User: Which surface of the target, Coil containing protein, does this antibody Fv cover?

Target: MREDKELARLKRKIDRLIAKCDRKSHEFNDFEIATIRRIAHAESINDLNYLVSISIQMIFDTHKIR

Starting Fv: VH: QVQLQESGPGLVKPSETLSLTCTVSGGSISGDNLDWGWIRQPPGKGLEWIGSILYNGRTSYNPSLKSRVTISVDTSKNQFSLKMNSMTAADTAVYYCARGHFELQRRRGRSLLFNGDYWGQGTLVTVSS VL: QSALTQPPSVSGAPGQRVAISCTGSSANIGPDTFVHWYQQLPRTAPKLLIYGNSNRASGVPDRFSGSQSGTSASLVITGLQPEDEADYFCQSLDLFDFHLVFGTGTKVTVL

Co-folded model of the target and the binder:
């Protein structure tokens, strides 16, 4: 059985990203949208390959999300 | 000076499992910005990415092959391996292992670089009944 | 259907300029993605030639250049040499499923 807690933490971090970027009126580019969408459709952390994981971390770093 | 060498059988019977190992020398398989991939090329045709692995065991697979592919890593042996189930004649190809690296690009929201900078010589795998 | 489209072949005389196109969709080639290029000499493994659209790999002569615009990328060889006769492949990250995808390949013939 796989733990959903890691995915839930990731989705909450995306919520912070969206809220921060909305306050700044940032329009997400196609790479950011695709990365967020891939995670939003995941049902388990194991649905995400490391390419997605590295991509979202880059987006978090770009927007200074902790 | 990093070198990669594929090893494994060159002949596989239909429906059986291909098992290949890539041995890395001249450098460590353990690297933060490195990934280790398998790519194949049917005779006279193009390249197809099979999948890749980080030294921590995290994987990425070609969606069309994912159901029958497993990639693993053994950092103590400086090796990574490919298993591909249910082989058919369509899987006859030269199989390459490769080192990729990825790096963050400048602050433009662009994707990461994922490329193969060192390749093994390749090994022909024939699926024959 | 994840292959990037390349012309099957291009040719040129020594010293001429040849260009190889790599065409995808917005899911794999665009302003927010990167294209890499590999050279495959006969009976050898591919070798990284250009990465990140336009950066030459170590040891690659400056007669090789890459660019990207819209949903296409281009590899240009100027001053074509006999040793440039090879197959060339582009590669990107497909954002639909986050997987690596290669182009269909282009054979460059030196006349």
């Amino acid at each position: 059985m796989r733990e959903d807690k890691e995915l839930a933490r990731l989705k909450r971090k995306i919520d912070r990203l969206i809220a921060k970027c909305d306050r700044k009126s940032h329009e997400f580019n196609d790479f950011e949208i695709a990365t967020i969408r891939r995670i939003a459709h995941a049902e388990s952390i194991n649905d995400l390959n490391y390419l997605v994981s590295i991509s979202i971390q880059m987006i978090f770093d770009t927007h200074k999300i902790r | 000076q990093v070198q990669l060498q594929e090893s494994g059988p060159g002949l596989v019977k239909p429906s059986e499992t291909l098992s290949l190992t890539c041995t890395v020398s001249g450098g460590s398989i353990s690297g933060d910005n490195l990934d280790w991939g398998w790519i194949r090329q049917p005779p006279g045709k193009g390249l197809e990415w099979i999948g890749s692995i980080l030294y921590n065991g995290r994987t990425s697979y070609n969606p069309s092959l994912k159901s029958r592919v497993t990639i693993s890593v053994d950092t103590s042996k400086n090796q990574f391996s490919l298993k591909m189930n249910s082989m058919t004649a369509a899987d006859t190809a030269v199989y390459y292992c490769a080192r990729g690296h990825f790096e963050l690009q400048r602050r433009r929201g662009r994707s990461l670089l994922f490329n193969g900078d060192y390749w093994g010589q390749g090994t022909l795998v024939t699926v024959s009944s | 259907q994840s292959a990037l489209t390349q012309p099957p072949s291009v040719s040129g005389a020594p010293g001429q300029r040849v260009a190889i196109s790599c065409t995808g969709s917005s899911a794999n080639i665009g302003p927010d993605t990167f294209v890499h290029w590999y050279q495959q000499l006969p009976r050898t493994a591919p070798k990284l030639l250009i990465y990140g659209n336009s950066n030459r790999a170590s040891g690659v002569p400056d007669r090789f250049s890459g660019s990207q615009s819209g949903t296409s990328a281009s590899l240009v060889i100027t001053g074509l040499q006999p040793e440039d006769e090879a197959d060339y492949f582009c590669q990107s990250l497909d954002l639909f499923d986050f997987h690596l995808v290669f182009g269909t390949g282009t054979k460059v013939t030196v006349l």

Expert: It covers a mostly helical patch, around target F31 to R38 and N49 to M58. Every structure and outcome here is a computed view of the interface, not a laboratory measurement. Numbering is sequential along each chain, and binder residues are marked VH or VL. Each step mutates the template, meaning the best design so far.

User: VL L95 rests against target F31 and A34. Would VL L95N be preferred over the template?

Expert: No, the template is predicted to bind far better. No reliable pose emerges, but a polar amide probably suits this hydrophobic spot poorly.

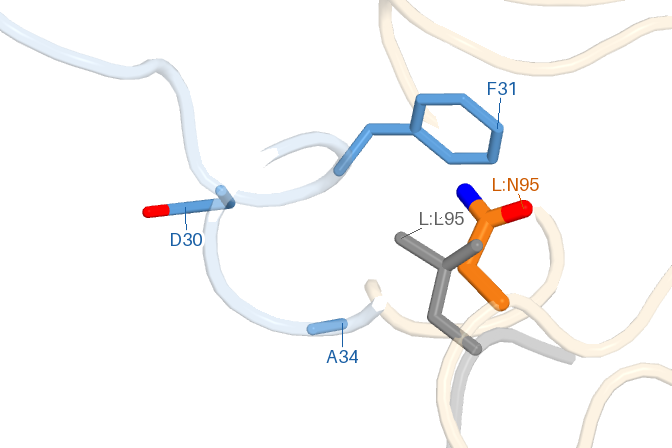
VL L95N, with the old side chain gray, the new one orange, and target D30, F31 and A34 blue. In every panel, a dashed line is a polar contact in that particular model; the discussion ignores those that don't recur across predictions.

User: VH L54 contacts target Y50, VH S111 meets target F31, and VL F96 grazes target R38. Do VH L54S, VH S111N and VL F96L hurt binding?

Expert: Yes, predicted binding suffers. The pose is uncertain and the blame inseparable, though serine may cover the tyrosine less well.

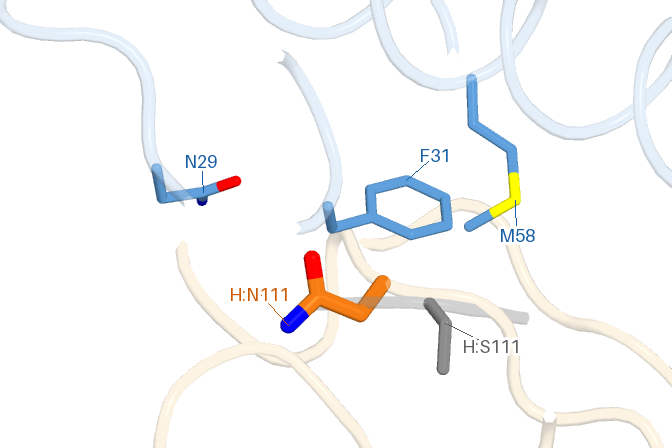
VH S111N beside target N29, F31 and M58.

User: VH I53 skims target Y50, and VH F102 presses on target I54. Is VH I53R with VH F102L better or worse than the template?

Expert: Much worse; expected binding drops sharply, with no dependable pose. Either the added charge or the lost ring could be responsible.

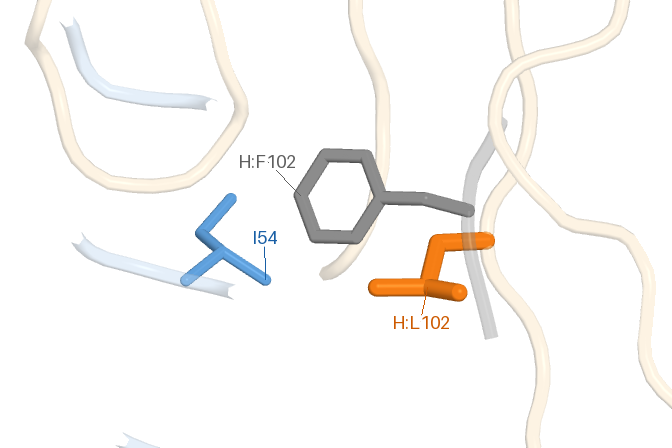
VH F102L near target I54, with the variant laid onto the template's pose.

User: VL F98 nestles among target A34, T35, R38, L51 and V52, its backbone hydrogen-bonding to target N49. Is VL F98Y a gain or a loss?

Expert: A large predicted loss. The variant cannot be placed confidently; perhaps this largely nonpolar pocket accommodates a hydroxyl poorly.

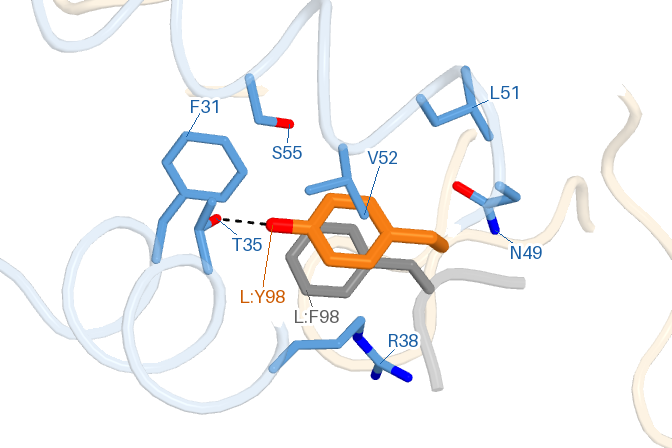
VL F98Y among target F31, T35, R38, N49, L51 and V52.

User: VH L54 and R58 flank target Y50, the arginine hydrogen-bonding to target S53 and the L48 backbone. VH L112 covers target I54 and M58. Would VH L54F, R58K and L112G together beat the template?

Expert: No, the template is expected to bind better. The new contacts are unresolved, though glycine may sacrifice packing and loosen CDR-H3.

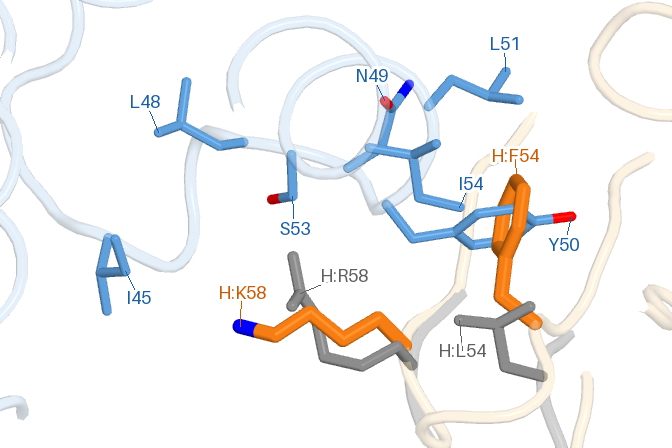
VH R58K and L54F, laid onto the template's pose, near target L48, Y50, S53 and I54.

User: VH S60 lies against target N49, Y50 and L51, hydrogen-bonding to the tyrosine's backbone. Does VH S60G hurt?

Expert: No, it greatly helps predicted binding, and this becomes the template. Glycine only brushes target N49 and Y50, while VH R108 gains a backbone hydrogen bond to target N29 and VH S111 reaches target M58. Removing the side chain may let the Fv settle better.

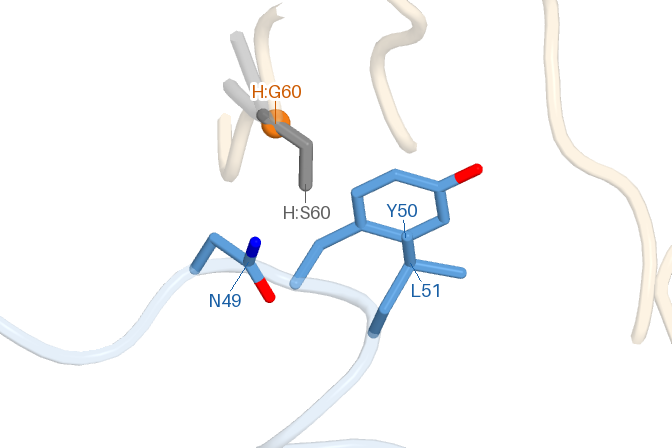
VH S60G beside target N49, Y50 and L51.

User: VH L54 now touches target Y50 and I54, and VH R58 that same tyrosine. Is combining VH L54H, R58L and the reversal G60S better or worse?

Expert: Far worse in modelled binding, with no trustworthy pose. Restoring serine plausibly undoes the previous gain, though the other mutations may contribute.

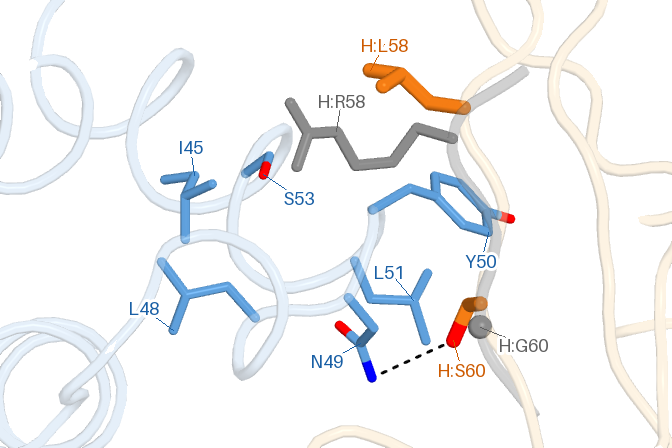
VH R58L and G60S near target L48, N49, Y50, L51 and S53.

User: VH G60 makes little contact, VH L104 meets target M58, and VH F114 covers target L51 and I54. Are VH G60A, L104F and F114T a gain or a loss?

Expert: A predicted gain, and all three carry forward. Alanine fits against target N49, Y50 and L51, phenylalanine keeps target M58, and threonine just grazes target L51. VH L54 and S111 lose target I54 and M58, respectively. The methyl or the new ring may improve packing, but neither is tested alone.

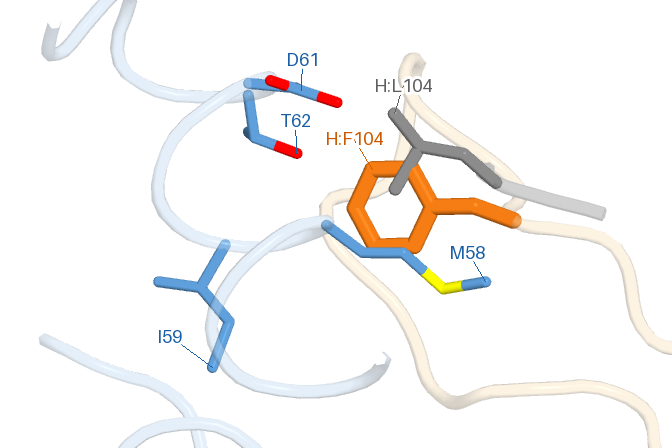
VH L104F beside target M58, I59, D61 and T62.

User: VH R58 contacts target L48, Y50 and S53, while VH G116 has no lasting target contact. Would VH R58K with G116F be preferred?

Expert: Yes, it is predicted to bind better and becomes the template. Lysine stays on target Y50 without arginine's hydrogen bonds, and phenylalanine makes no stable target contact. VH R110 adds a backbone hydrogen bond to target N29, and VL F98 reaches target F31, suggesting an indirect effect on the loops.

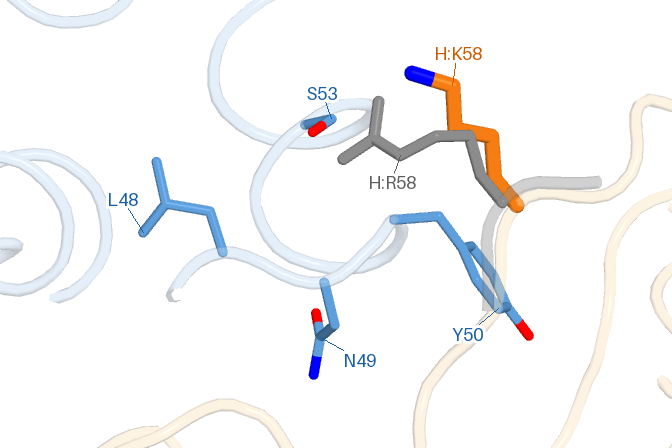
VH R58K beside target L48, N49, Y50 and S53.

User: VH S52 touches target Y50, and VH T59 pairs with it backbone to backbone. Do VH S52T and T59P hurt?

Expert: No, computed binding is essentially unchanged, so the template stays. Proline loses the backbone bond and VH R110 leaves target E32, but VH T52 hydrogen-bonds to target Y50, perhaps compensating.

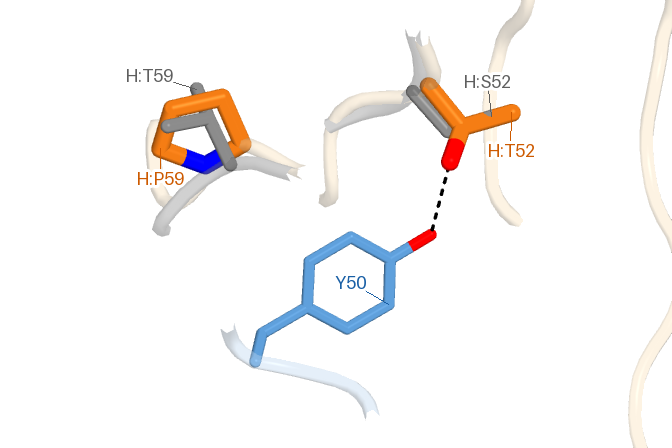
VH T59P and S52T around target Y50.

User: VH K58 leans on target Y50, VH R108's backbone bonds to target N29, and VL F98 fills its pocket. Is a variant with VH K58F, VH R108I and VL F98Y better or worse?

Expert: Worse; predicted binding falls steeply. VH F58 keeps target Y50, and VH G109 bonds to target N29 as VH I108 disengages. VL Y98 hydrogen-bonds to target T35 but loses target F31, A34 and R38. Given its earlier result alone, this tyrosine is the likeliest cause.

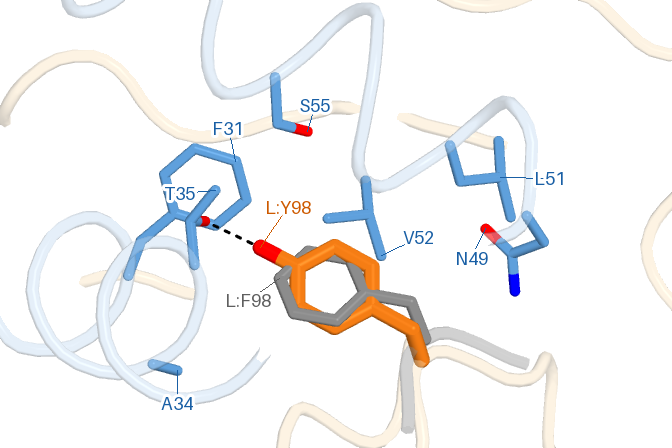
VL F98Y among target F31, A34, T35, L51 and V52.

User: With VH K58 touching only target Y50, is VH K58R a gain or a loss?

Expert: Seemingly neither; a predicted wash, so lysine stays. The hydrogen bonds to target S53 and the L48 backbone return without evident benefit. That points to VH G116F as the source of the earlier paired gain.

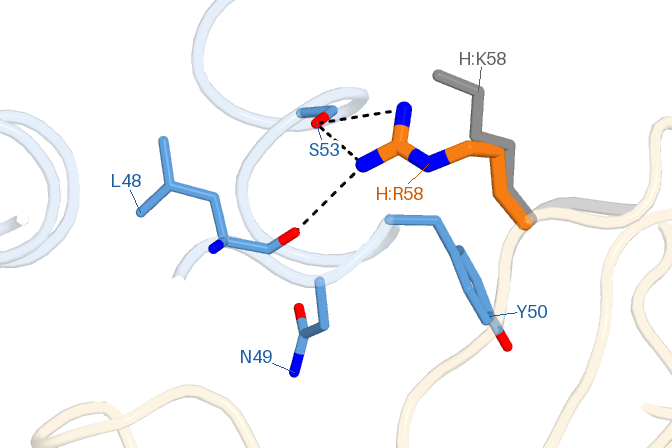
VH K58R beside target L48, N49, Y50 and S53.

User: VH L54, T59 and A60 all engage target Y50, with the alanine also against target N49 and L51. Would VH L54Y, T59N and A60K be preferred?

Expert: No, the template's modelled binding is far better. Tyrosine adds target I54 and lysine keeps alanine's neighbours, but the backbone bonds from VH position 59 and VL F98 disappear. Despite new packing elsewhere, the long lysine may wedge the interface out of register.

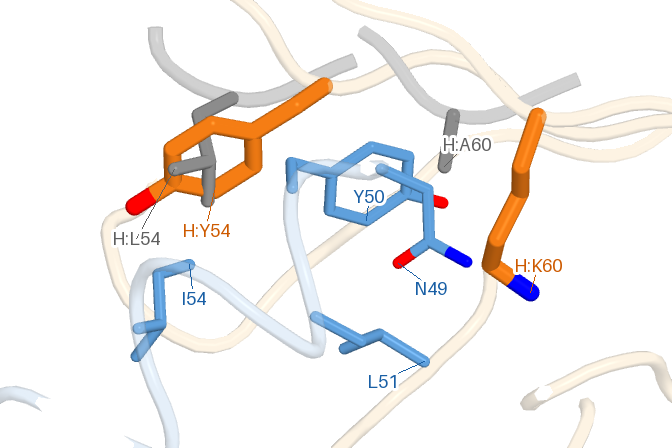
VH A60K and L54Y near target N49, Y50, L51 and I54.

User: VH D35 hydrogen-bonds to target Y50, while VL T33 has no consistent target contact. Do VH D35W and VL T33V hurt?

Expert: Yes, they hurt expected binding. Tryptophan lies against target Y50 and L51 without that bond, valine remains uninvolved, and VH F104 loses target I54 and S55. Added hydrophobic contact apparently cannot make up for these losses.

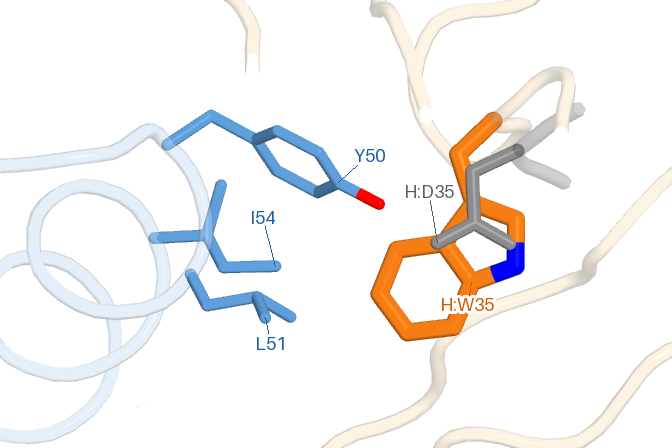
VH D35W beside target Y50, L51 and I54.

User: VH K58 sits on target Y50, and VH L112 now on target F31. Should I expect better or worse from VH K58I with L112K?

Expert: Much worse, by prediction. Isoleucine retains target Y50, but VH K112 finds no steady partner and VH R110 lets go of target N29 and E32. Charge beside a hydrophobic patch probably displaces CDR-H3.

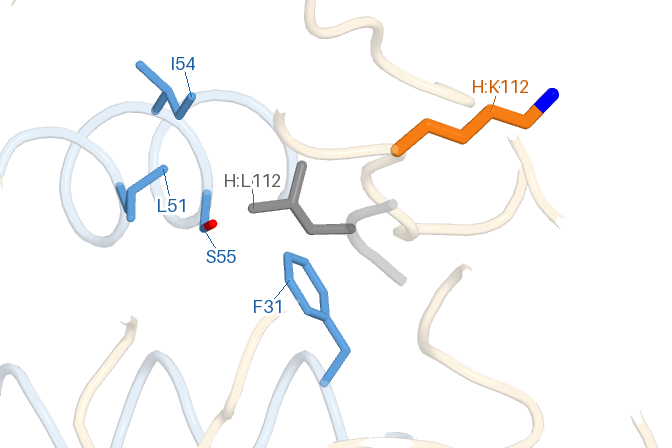
VH L112K near target F31, L51, I54 and S55.

User: Which design comes out best?

Expert: The one carrying VH R58K, S60A, L104F, F114T and G116F: VH: QVQLQESGPGLVKPSETLSLTCTVSGGSISGDNLDWGWIRQPPGKGLEWIGSILYNGKTAYNPSLKSRVTISVDTSKNQFSLKMNSMTAADTAVYYCARGHFEFQRRRGRSLLTNFDYWGQGTLVTVSS VL: QSALTQPPSVSGAPGQRVAISCTGSSANIGPDTFVHWYQQLPRTAPKLLIYGNSNRASGVPDRFSGSQSGTSASLVITGLQPEDEADYFCQSLDLFDFHLVFGTGTKVTVL

It is predicted to bind far better than the start, with a confidently modelled interface.

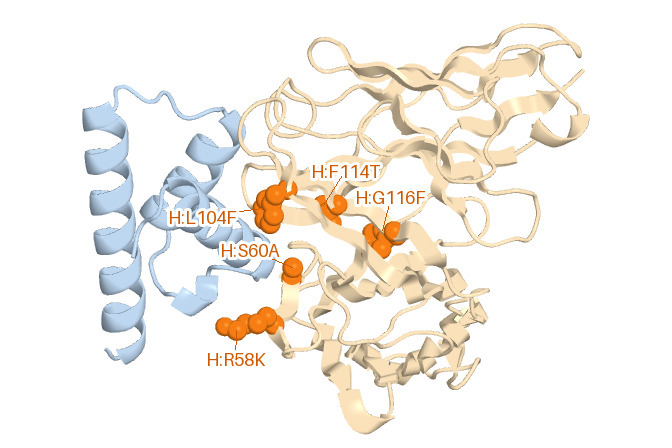
The whole final complex, target pale blue and binder pale orange, with side chains that differ from the start as orange spheres.

User: What does this target want from a binder?

Expert: The predictions favor surrounding target Y50 with a hydrogen-bond partner at VH D35, packing from VH L54, and a tiny residue, glycine or alanine, at VH 60. Lysine and arginine serve equally at VH 58.

They also favor hydrophobic cover for the helices: VL F98 in the pocket by target T35 and L51, VL L95 and VH L112 on target F31, VH F102 on target I54, and VH F104 on target M58. VH F116 seems to help indirectly.

They argue most directly against asparagine at VL 95, tyrosine at VL 98 and serine at VH 60. On the weaker evidence of combined mutations, they also disfavor bulk at VH 35 or 60, and glycine or lysine at VH 112.